# Designing a nanobody against a STAS/SEC14 domain-containing protein

The target, a STAS/SEC14 domain-containing protein from Cytophagales: MTKELINPFGRVYLSIKEDSQNRLIYVNWMGYLTEENVKTGAKAYTQALADAGYNCVLNDTRLIIGSWDHSMDWVINEWAPSAAKAGLKRFAMLANPESFGESSASTFLNQLKSFEAKSFDNLETAKKWLAAYSTVK

The starting nanobody, numbered sequentially along its chain: QVQLVESGGGLVRPGGSLRLSCAASGSIFSDLTMGWYRQAPGKQRELVARITSDGNTYYADSVKGRFTISRDNAKNAVYLQMNSLKPEDTAVYYCNAEDFYYDLDEYWGQGTQVTVSS

Backbone model:
């Protein structure tokens, strides 16, 4: 399953892909994001997670331009609890070091209580951390 | 490693119709966002129409109601049906594909000429 969300100007702002090999939902955000983009996108990939029966999301924010702090209250207080109910257990965030996106990710991680989440600057380390959930020891 | 080949261009009178086809090679076609761009002489390349992997569409204002993008994942093809053609639609039309999985990859065809003239 692969899905793209486009803004009114025809630009893709979120790609959602079911990665069956790694049993995760991969999401790739790009460009300037409005509050409506964040809400619509987060609801869409949370539904994809529930439909796939997976528990892990790899949330790629490296292509976001600017911060997404405008959505922080909703993400923490509304989205995160609903995502946990949908089955989300581990949430890996890919961010570029020293970016506004990393600052937003740090703020998110400091406030999050609904599931386990961690920030990464490397795709393979994020995938390994998520894979450890599937092979509980 | 996606290759795109356009066809269906040609000379047509104003008010006429053409159907462009883009054949894609590669096993990941159903995961790609596909599009048509055009470039008239002396102008920048512009987005004409886009269709996402799951079928959502976008059209430039200048072509809404006249052009229709579609895809056939079984044939690895994307199409642009162009109706009510105008002289200002004269351009080279390019097929485009984008893959958003991990790294952003973008692919372009060589282009097909569309000429709308008396």
């Amino acid at each position: 399953m692969t899905k793209e969300l486009i803004n009114p100007f025809g630009r893709v702002y979120l790609s959602i892909k079911e990665d069956s090999q790694n049993r995760l939902i991969y999401v790739n955000w790009m460009g300037y994001l409005t509050e409506e983009n964040v809400k619509t996108g987060a609801k869409a990939y949370t539904q994809a997670l529930a439909d796939a029966g997976y528990n892990c999301v790899l949330n790629d924010t490296r292509l976001i331009i600017g911060s997404w702090d405008h959505s922080m209250d909703w993400v923490i207080n509304e989205w995160a609890p609903s995502a946990a109910k949908a089955g989300l257990k581990r949430f890996a965030m890919l961010a570029n070091p020293e970016s506004f996106g990393e600052s937003s990710a740090s703020t998110f991680l400091n406030q999050l209580k609904s599931f386990e989440a961690k920030s990464f600057d490397n795709l393979e380390t994020a995938k390994k951390w998520l894979a450890a959930y599937s092979t509980v020891k | 490693q996606v290759q795109l080949v356009e066809s269906g261009g040609g000379l047509v009178r104003p008010g006429g119709s053409l159907r462009l086809s883009c054949a894609a090679s590669g096993s990941i076609f159903s995961d790609l966002t596909m599009g048509w761009y055009r470039q008239a002489p002396g102008k920048q390349r512009e987005l004409v129409a886009r269709i996402t992997s799951d079928g959502n569409t976008y059209y430039a204002d200048s072509v809404k109601g006249r052009f229709t993008i579609s895809r056939d994942n079984a044939k690895n093809a994307v199409y642009l049906q162009m109706n009510s053609l105008k002289p200002e639609d004269t351009a080279v039309y390019y097929c485009n594909a984008e893959d958003f999985y991990y790294d952003l990859d973008e692919y372009w065809g060589q282009g097909t000429q569309v000429t709308v003239s008396s």

All structures here are computed, so read every effect on binding as a prediction, not a measurement.

## 1. R50I

The binder's Arg50, in CDR2, hydrogen-bonds to the backbone of the target's Gly10. What is the expected outcome of R50I?

Binding is probably unchanged, so the starting design remains the baseline. Isoleucine only grazes the target's Ile6 and Gly10, which suggests the lost bond contributes little.

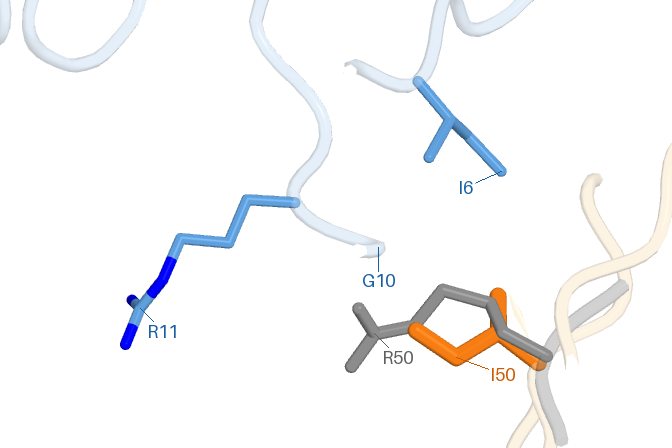
R50I beside the target's Ile6, Gly10 and Arg11, with the old side chain gray, the new one orange and target residues blue. These views use one predicted model apiece and draw its polar contacts as dashes; a bond that most other predictions lack is treated as absent in the text.

## 2. D54N, Y58K and Y101E

In CDR2, Asp54 rests against the target's Lys3, near the like-charged Glu4, and Tyr58 lies on its Phe9 and Gly10. CDR3's Tyr101 contacts the target's Lys17 and Tyr26 and hydrogen-bonds to Asp19. Do D54N, Y58K and Y101E together improve on the baseline?

No, predicted affinity is far poorer, and no reliable pose emerges. Glutamate could repel Asp19, but this design cannot separate the replacements' effects.

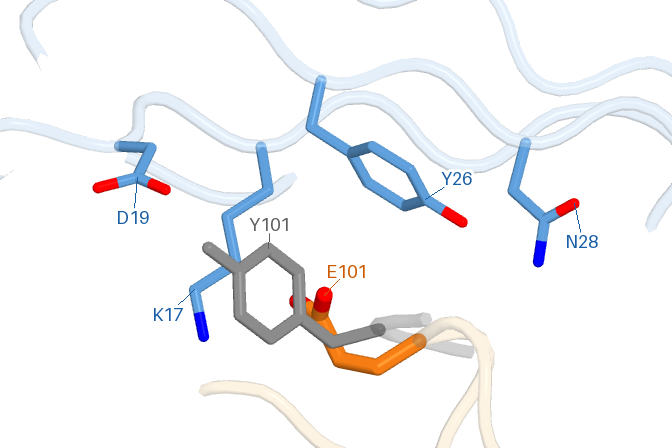
Y101E, superimposed on the baseline pose, with the target's Lys17, Asp19, Tyr26 and Asn28.

## 3. S53H

CDR2's Ser53 hydrogen-bonds to the target's Thr2 backbone, and to its Glu4 through both backbone and side chain. What does S53H do to predicted affinity?

It reduces it sharply, leaving the binder's placement uncertain. Histidine is probably too bulky to reproduce serine's close bonding against this strand.

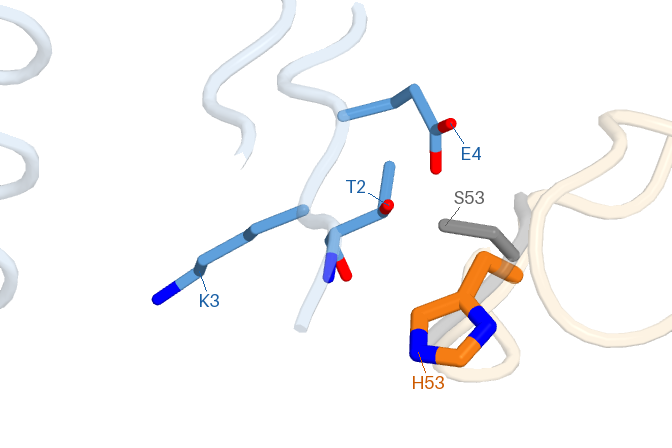
S53H with the target's Thr2, Lys3 and Glu4.

## 4. D31H

Asp31, in CDR1, forms a salt bridge with the target's Lys17 and a hydrogen bond with its Thr2. Is D31H likely to hurt the interaction?

Yes, it likely hurts badly, and no dependable complex is modeled. Histidine lacks the negative charge that presumably suits Lys17.

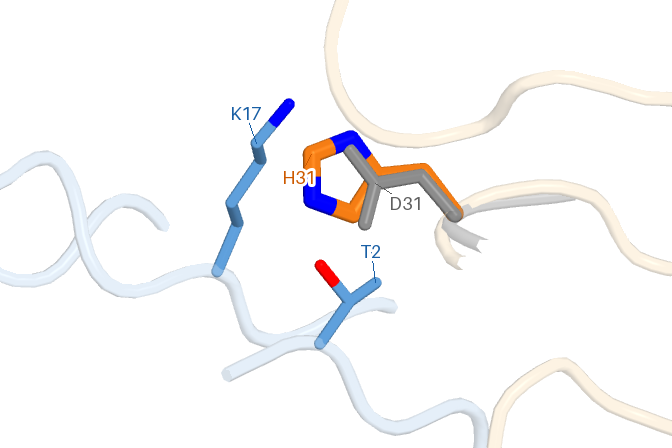
D31H, overlaid on the baseline pose, with the target's Thr2 and Lys17.

## 5. Y102F

CDR3's Tyr102 hydrogen-bonds to the target's Asp19 and, through the backbone, to its Tyr26, while nestling against Tyr26, Leu123 and Lys127. Is Y102F bad news for binding?

Yes, the prediction is worse. Phenylalanine touches the target's Tyr26, Leu58 and Leu123, but the hydrogen bonds and Lys127 contact disappear. The hydroxyl may hold the ring in position by engaging Asp19.

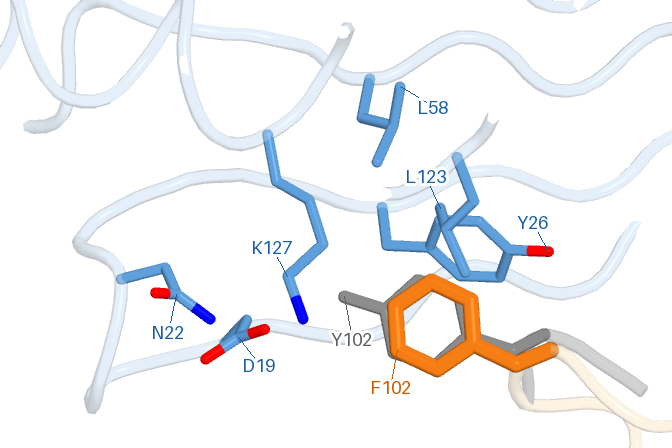
Y102F among the target's Asp19, Asn22, Tyr26, Leu58, Leu123 and Lys127.

## 6. T52G, S53N and F100I

The binder's Thr52 leans on the target's Glu4, and Ser53 bonds to Thr2 and Glu4. CDR3's Phe100 covers the target's Glu4, Val12, Ser15 and Met30, with a backbone hydrogen bond to Asn28. What should we expect from T52G, S53N and F100I?

Binding is probably greatly diminished, with no trustworthy pose. All three replacements alter the surroundings of Glu4, and isoleucine offers less surface than a ring, but none can be singled out.

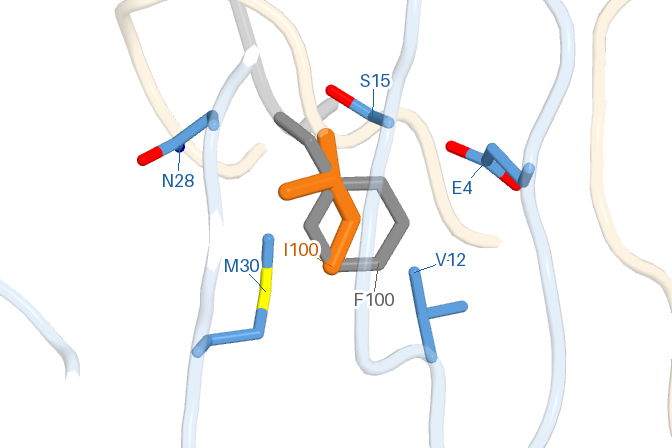
F100I with the target's Glu4, Val12, Ser15, Asn28 and Met30.

## 7. Y58R

The binder's Tyr58 lies against the target loop at Phe9 and Gly10. Does Y58R give better affinity than the baseline?

No, predicted affinity is much poorer, and the model finds no convincing arrangement. A flexible, charged side chain probably covers this loop less well than an aromatic ring.

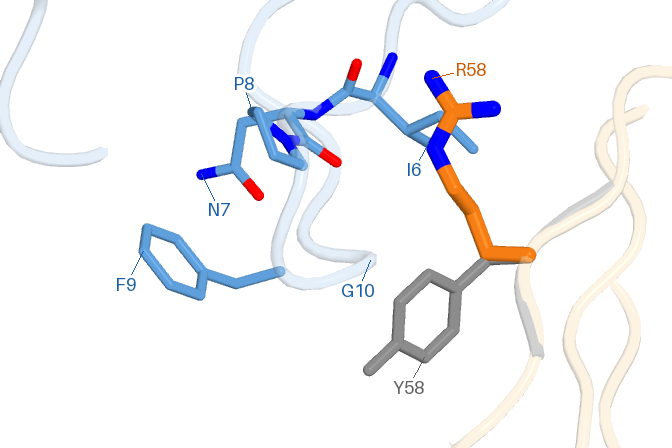
Y58R, placed on the baseline pose, beside the target's Ile6 through Gly10.

## 8. S53Y

The binder's Ser53 hydrogen-bonds with the target's Thr2 and Glu4. What does S53Y do to affinity?

It reduces predicted affinity steeply. Tyrosine rests on Thr2 and keeps the backbone bond to Glu4, but loses serine's other bonds. The binder's Asp54 and Asn56 gain bonds to Glu4's backbone, apparently without compensating. As with histidine, a ring seems to displace useful close bonding.

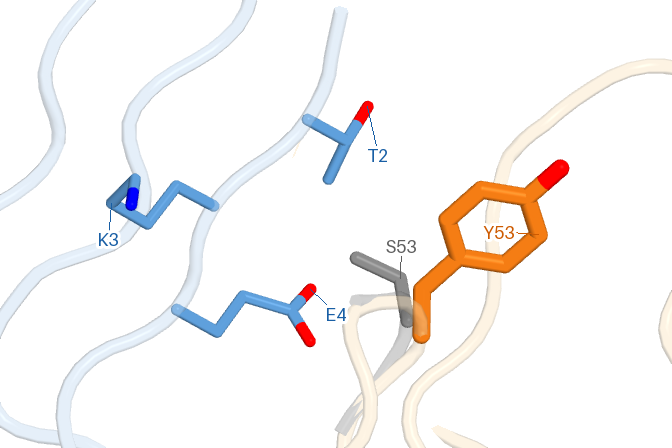
S53Y with the target's Thr2, Lys3 and Glu4.

## 9. Y101F

The binder's Tyr101 sits against the target's Lys17 and Tyr26 and hydrogen-bonds to its Asp19. Is Y101F likely to hurt the interaction?

No, it should actually help, and this design becomes the baseline. Phenylalanine contacts all three residues, and the binder's Tyr102 now also presses against Asp19. Removing the hydroxyl may let the neighboring rings settle better, with Tyr102 still supplying Asp19 a hydrogen bond.

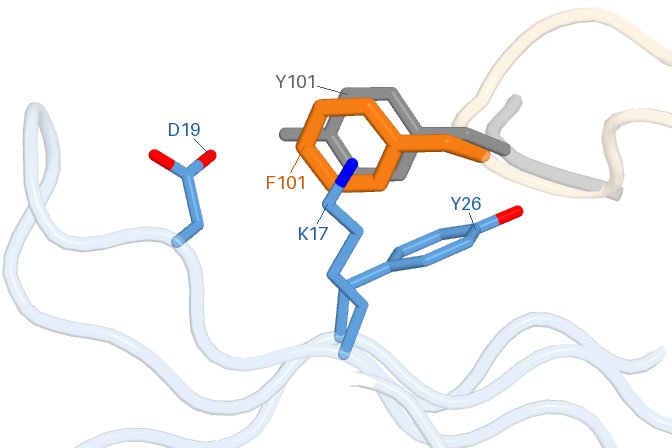
Y101F with the target's Lys17, Asp19 and Tyr26.

## 10. R50K, D54A and L104I

The binder's Arg50 bonds to the target's Gly10 backbone, Asp54 sits by its Lys3 and Glu4, and CDR3's Leu104 touches its Leu63. Are R50K, D54A and L104I bad news for binding?

Yes, predicted binding is far worse, with no credible pose. Position 50 tolerates isoleucine, which may point toward the other replacements, but the cause remains unresolved.

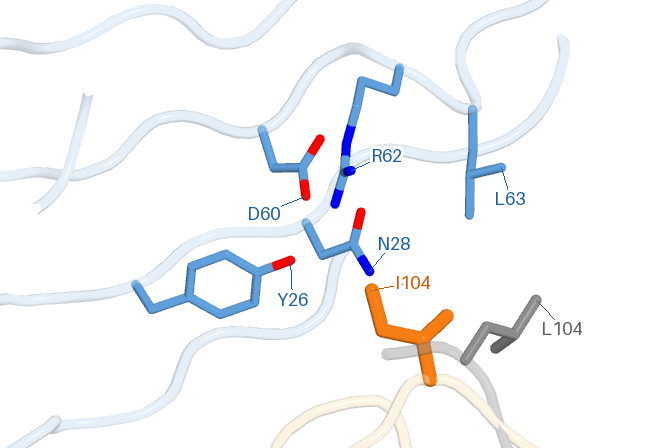
L104I, superimposed on the baseline pose, with the target's Tyr26, Asn28, Asp60, Arg62 and Leu63.

## 11. D103G

CDR3's Asp103 makes no lasting contact with the target. What is the expected outcome of D103G?

Binding probably improves, and this design, which retains Y101F, becomes the baseline. Gly103 forms backbone hydrogen bonds with the target's Tyr26 and Asn28. Having no side chain, glycine may let the loop bend closer to this strand.

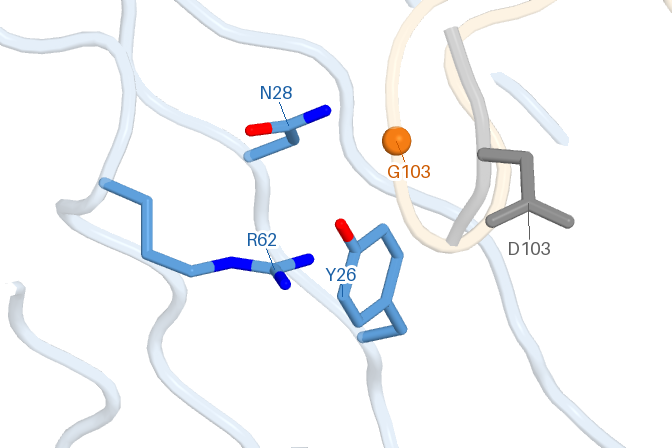
D103G with the target's Tyr26, Asn28 and Arg62.

## 12. Y58K

The binder's Tyr58 still covers the target's Phe9 and Gly10. Does Y58K alone give better affinity than the baseline?

No, computed affinity is far poorer. Lysine contacts only Gly10. Elsewhere, the binder's Ser53 loses its Thr2 bond and Tyr102 its packing against Asp19. Together with arginine's result, this suggests the loop prefers a broad ring to a charged chain.

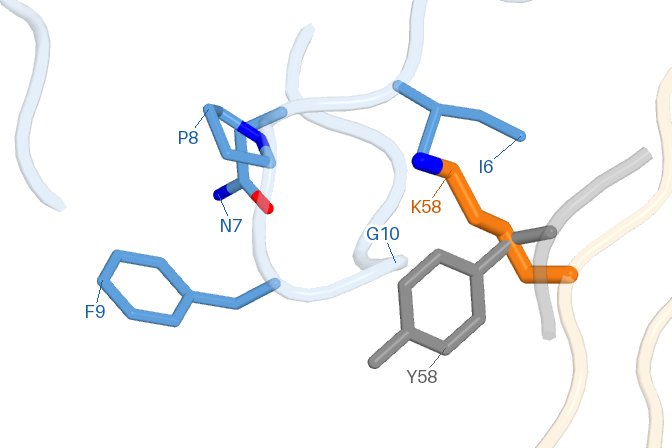
Y58K beside the target's Ile6 through Gly10.

## 13. D99E

CDR3's Asp99 has no consistent partner on the target. What does D99E do to predicted affinity?

It leaves it about the same, and the baseline stands. Glutamate finds no steady partner either, which may explain the indifference, although the binder's Leu104 settles against the target's Leu63.

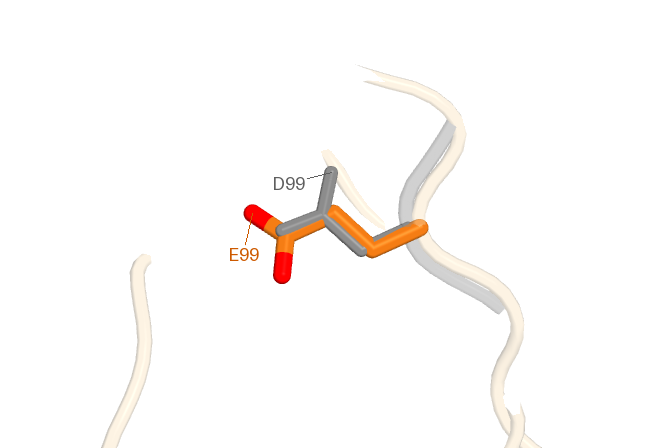
D99E, with no target residue close enough to draw.

## 14. T33S, Y58W and L104R

CDR1's Thr33 hydrogen-bonds to the target's Glu4, Tyr58 lies on its Phe9 and Gly10, and Leu104 only brushes its Leu63. Are T33S, Y58W and L104R likely to hurt the interaction?

No, together they should help, and all three enter the baseline. Ser33 keeps the Glu4 bond, and Arg104 rests against Leu63. Trp58 spans the target's Pro8, Phe9 and Gly10 and hydrogen-bonds to Pro8's backbone. The binder's Asp54 gains a bond to Glu4's backbone, while Ser53 loses its Thr2 bond. Tryptophan's larger ring and hydrogen-bond donor plausibly suit the loop, but the credit belongs to the combination.

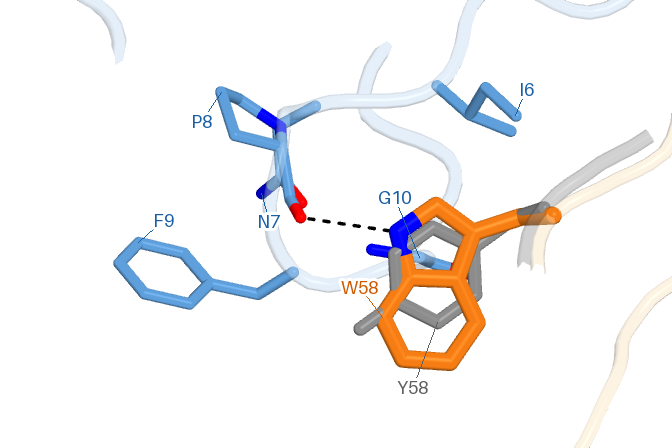
Y58W beside the target's Ile6 through Gly10.

## 15. D31E, F101W and R104P

The binder's Asp31 pairs with the target's Lys17, Phe101 contacts its Lys17, Asp19 and Tyr26, and Arg104 touches its Leu63. Are D31E, F101W and R104P bad news for binding?

Yes, the prediction is far worse. Trp101 and Pro104 keep their predecessors' partners, but Glu31 only skims Glu4 and Lys17, losing the salt bridge. The binder's Gly103 also loses its Asn28 bond. Glutamate's extra length or proline's rigidity could contribute, though no replacement is isolated.

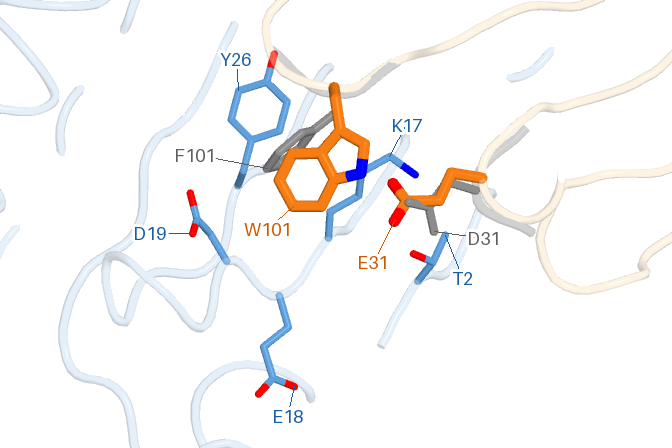
F101W and D31E with the target's Thr2, Lys17, Glu18, Asp19 and Tyr26.

## What the target favors

Design 14 is the best overall, carrying T33S, Y58W, Y101F, D103G and L104R. It is predicted to bind far better than the start, with a confidently modeled interface.

Its sequence: QVQLVESGGGLVRPGGSLRLSCAASGSIFSDLSMGWYRQAPGKQRELVARITSDGNTWYADSVKGRFTISRDNAKNAVYLQMNSLKPEDTAVYYCNAEDFFYGRDEYWGQGTQVTVSS

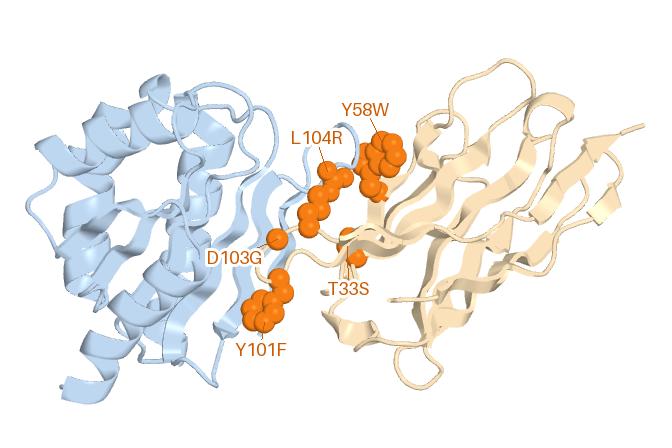
The final complex, with the target pale blue, the binder pale orange and side chains that differ from the start as orange spheres.

The predictions favor an aromatic stretch in CDR3: Phe100 over the target's Val12 and Met30, Phe101 against its Lys17 and Tyr26, and Tyr102 with a hydroxyl for its Asp19. Glycine at 103 adds backbone bonds to the target's Tyr26 and Asn28.

In the other loops, they favor aspartate at 31 for the target's Lys17, small hydroxyl-bearing residues at 33 and 53 for its Glu4, and an aromatic ring at 58 over its Pro8 to Gly10 loop. Positions 50 and 99 tolerate the single replacements tried.

The predictions argue against histidine at 31, bulky rings at 53, positively charged chains at 58 and removing the hydroxyl at 102.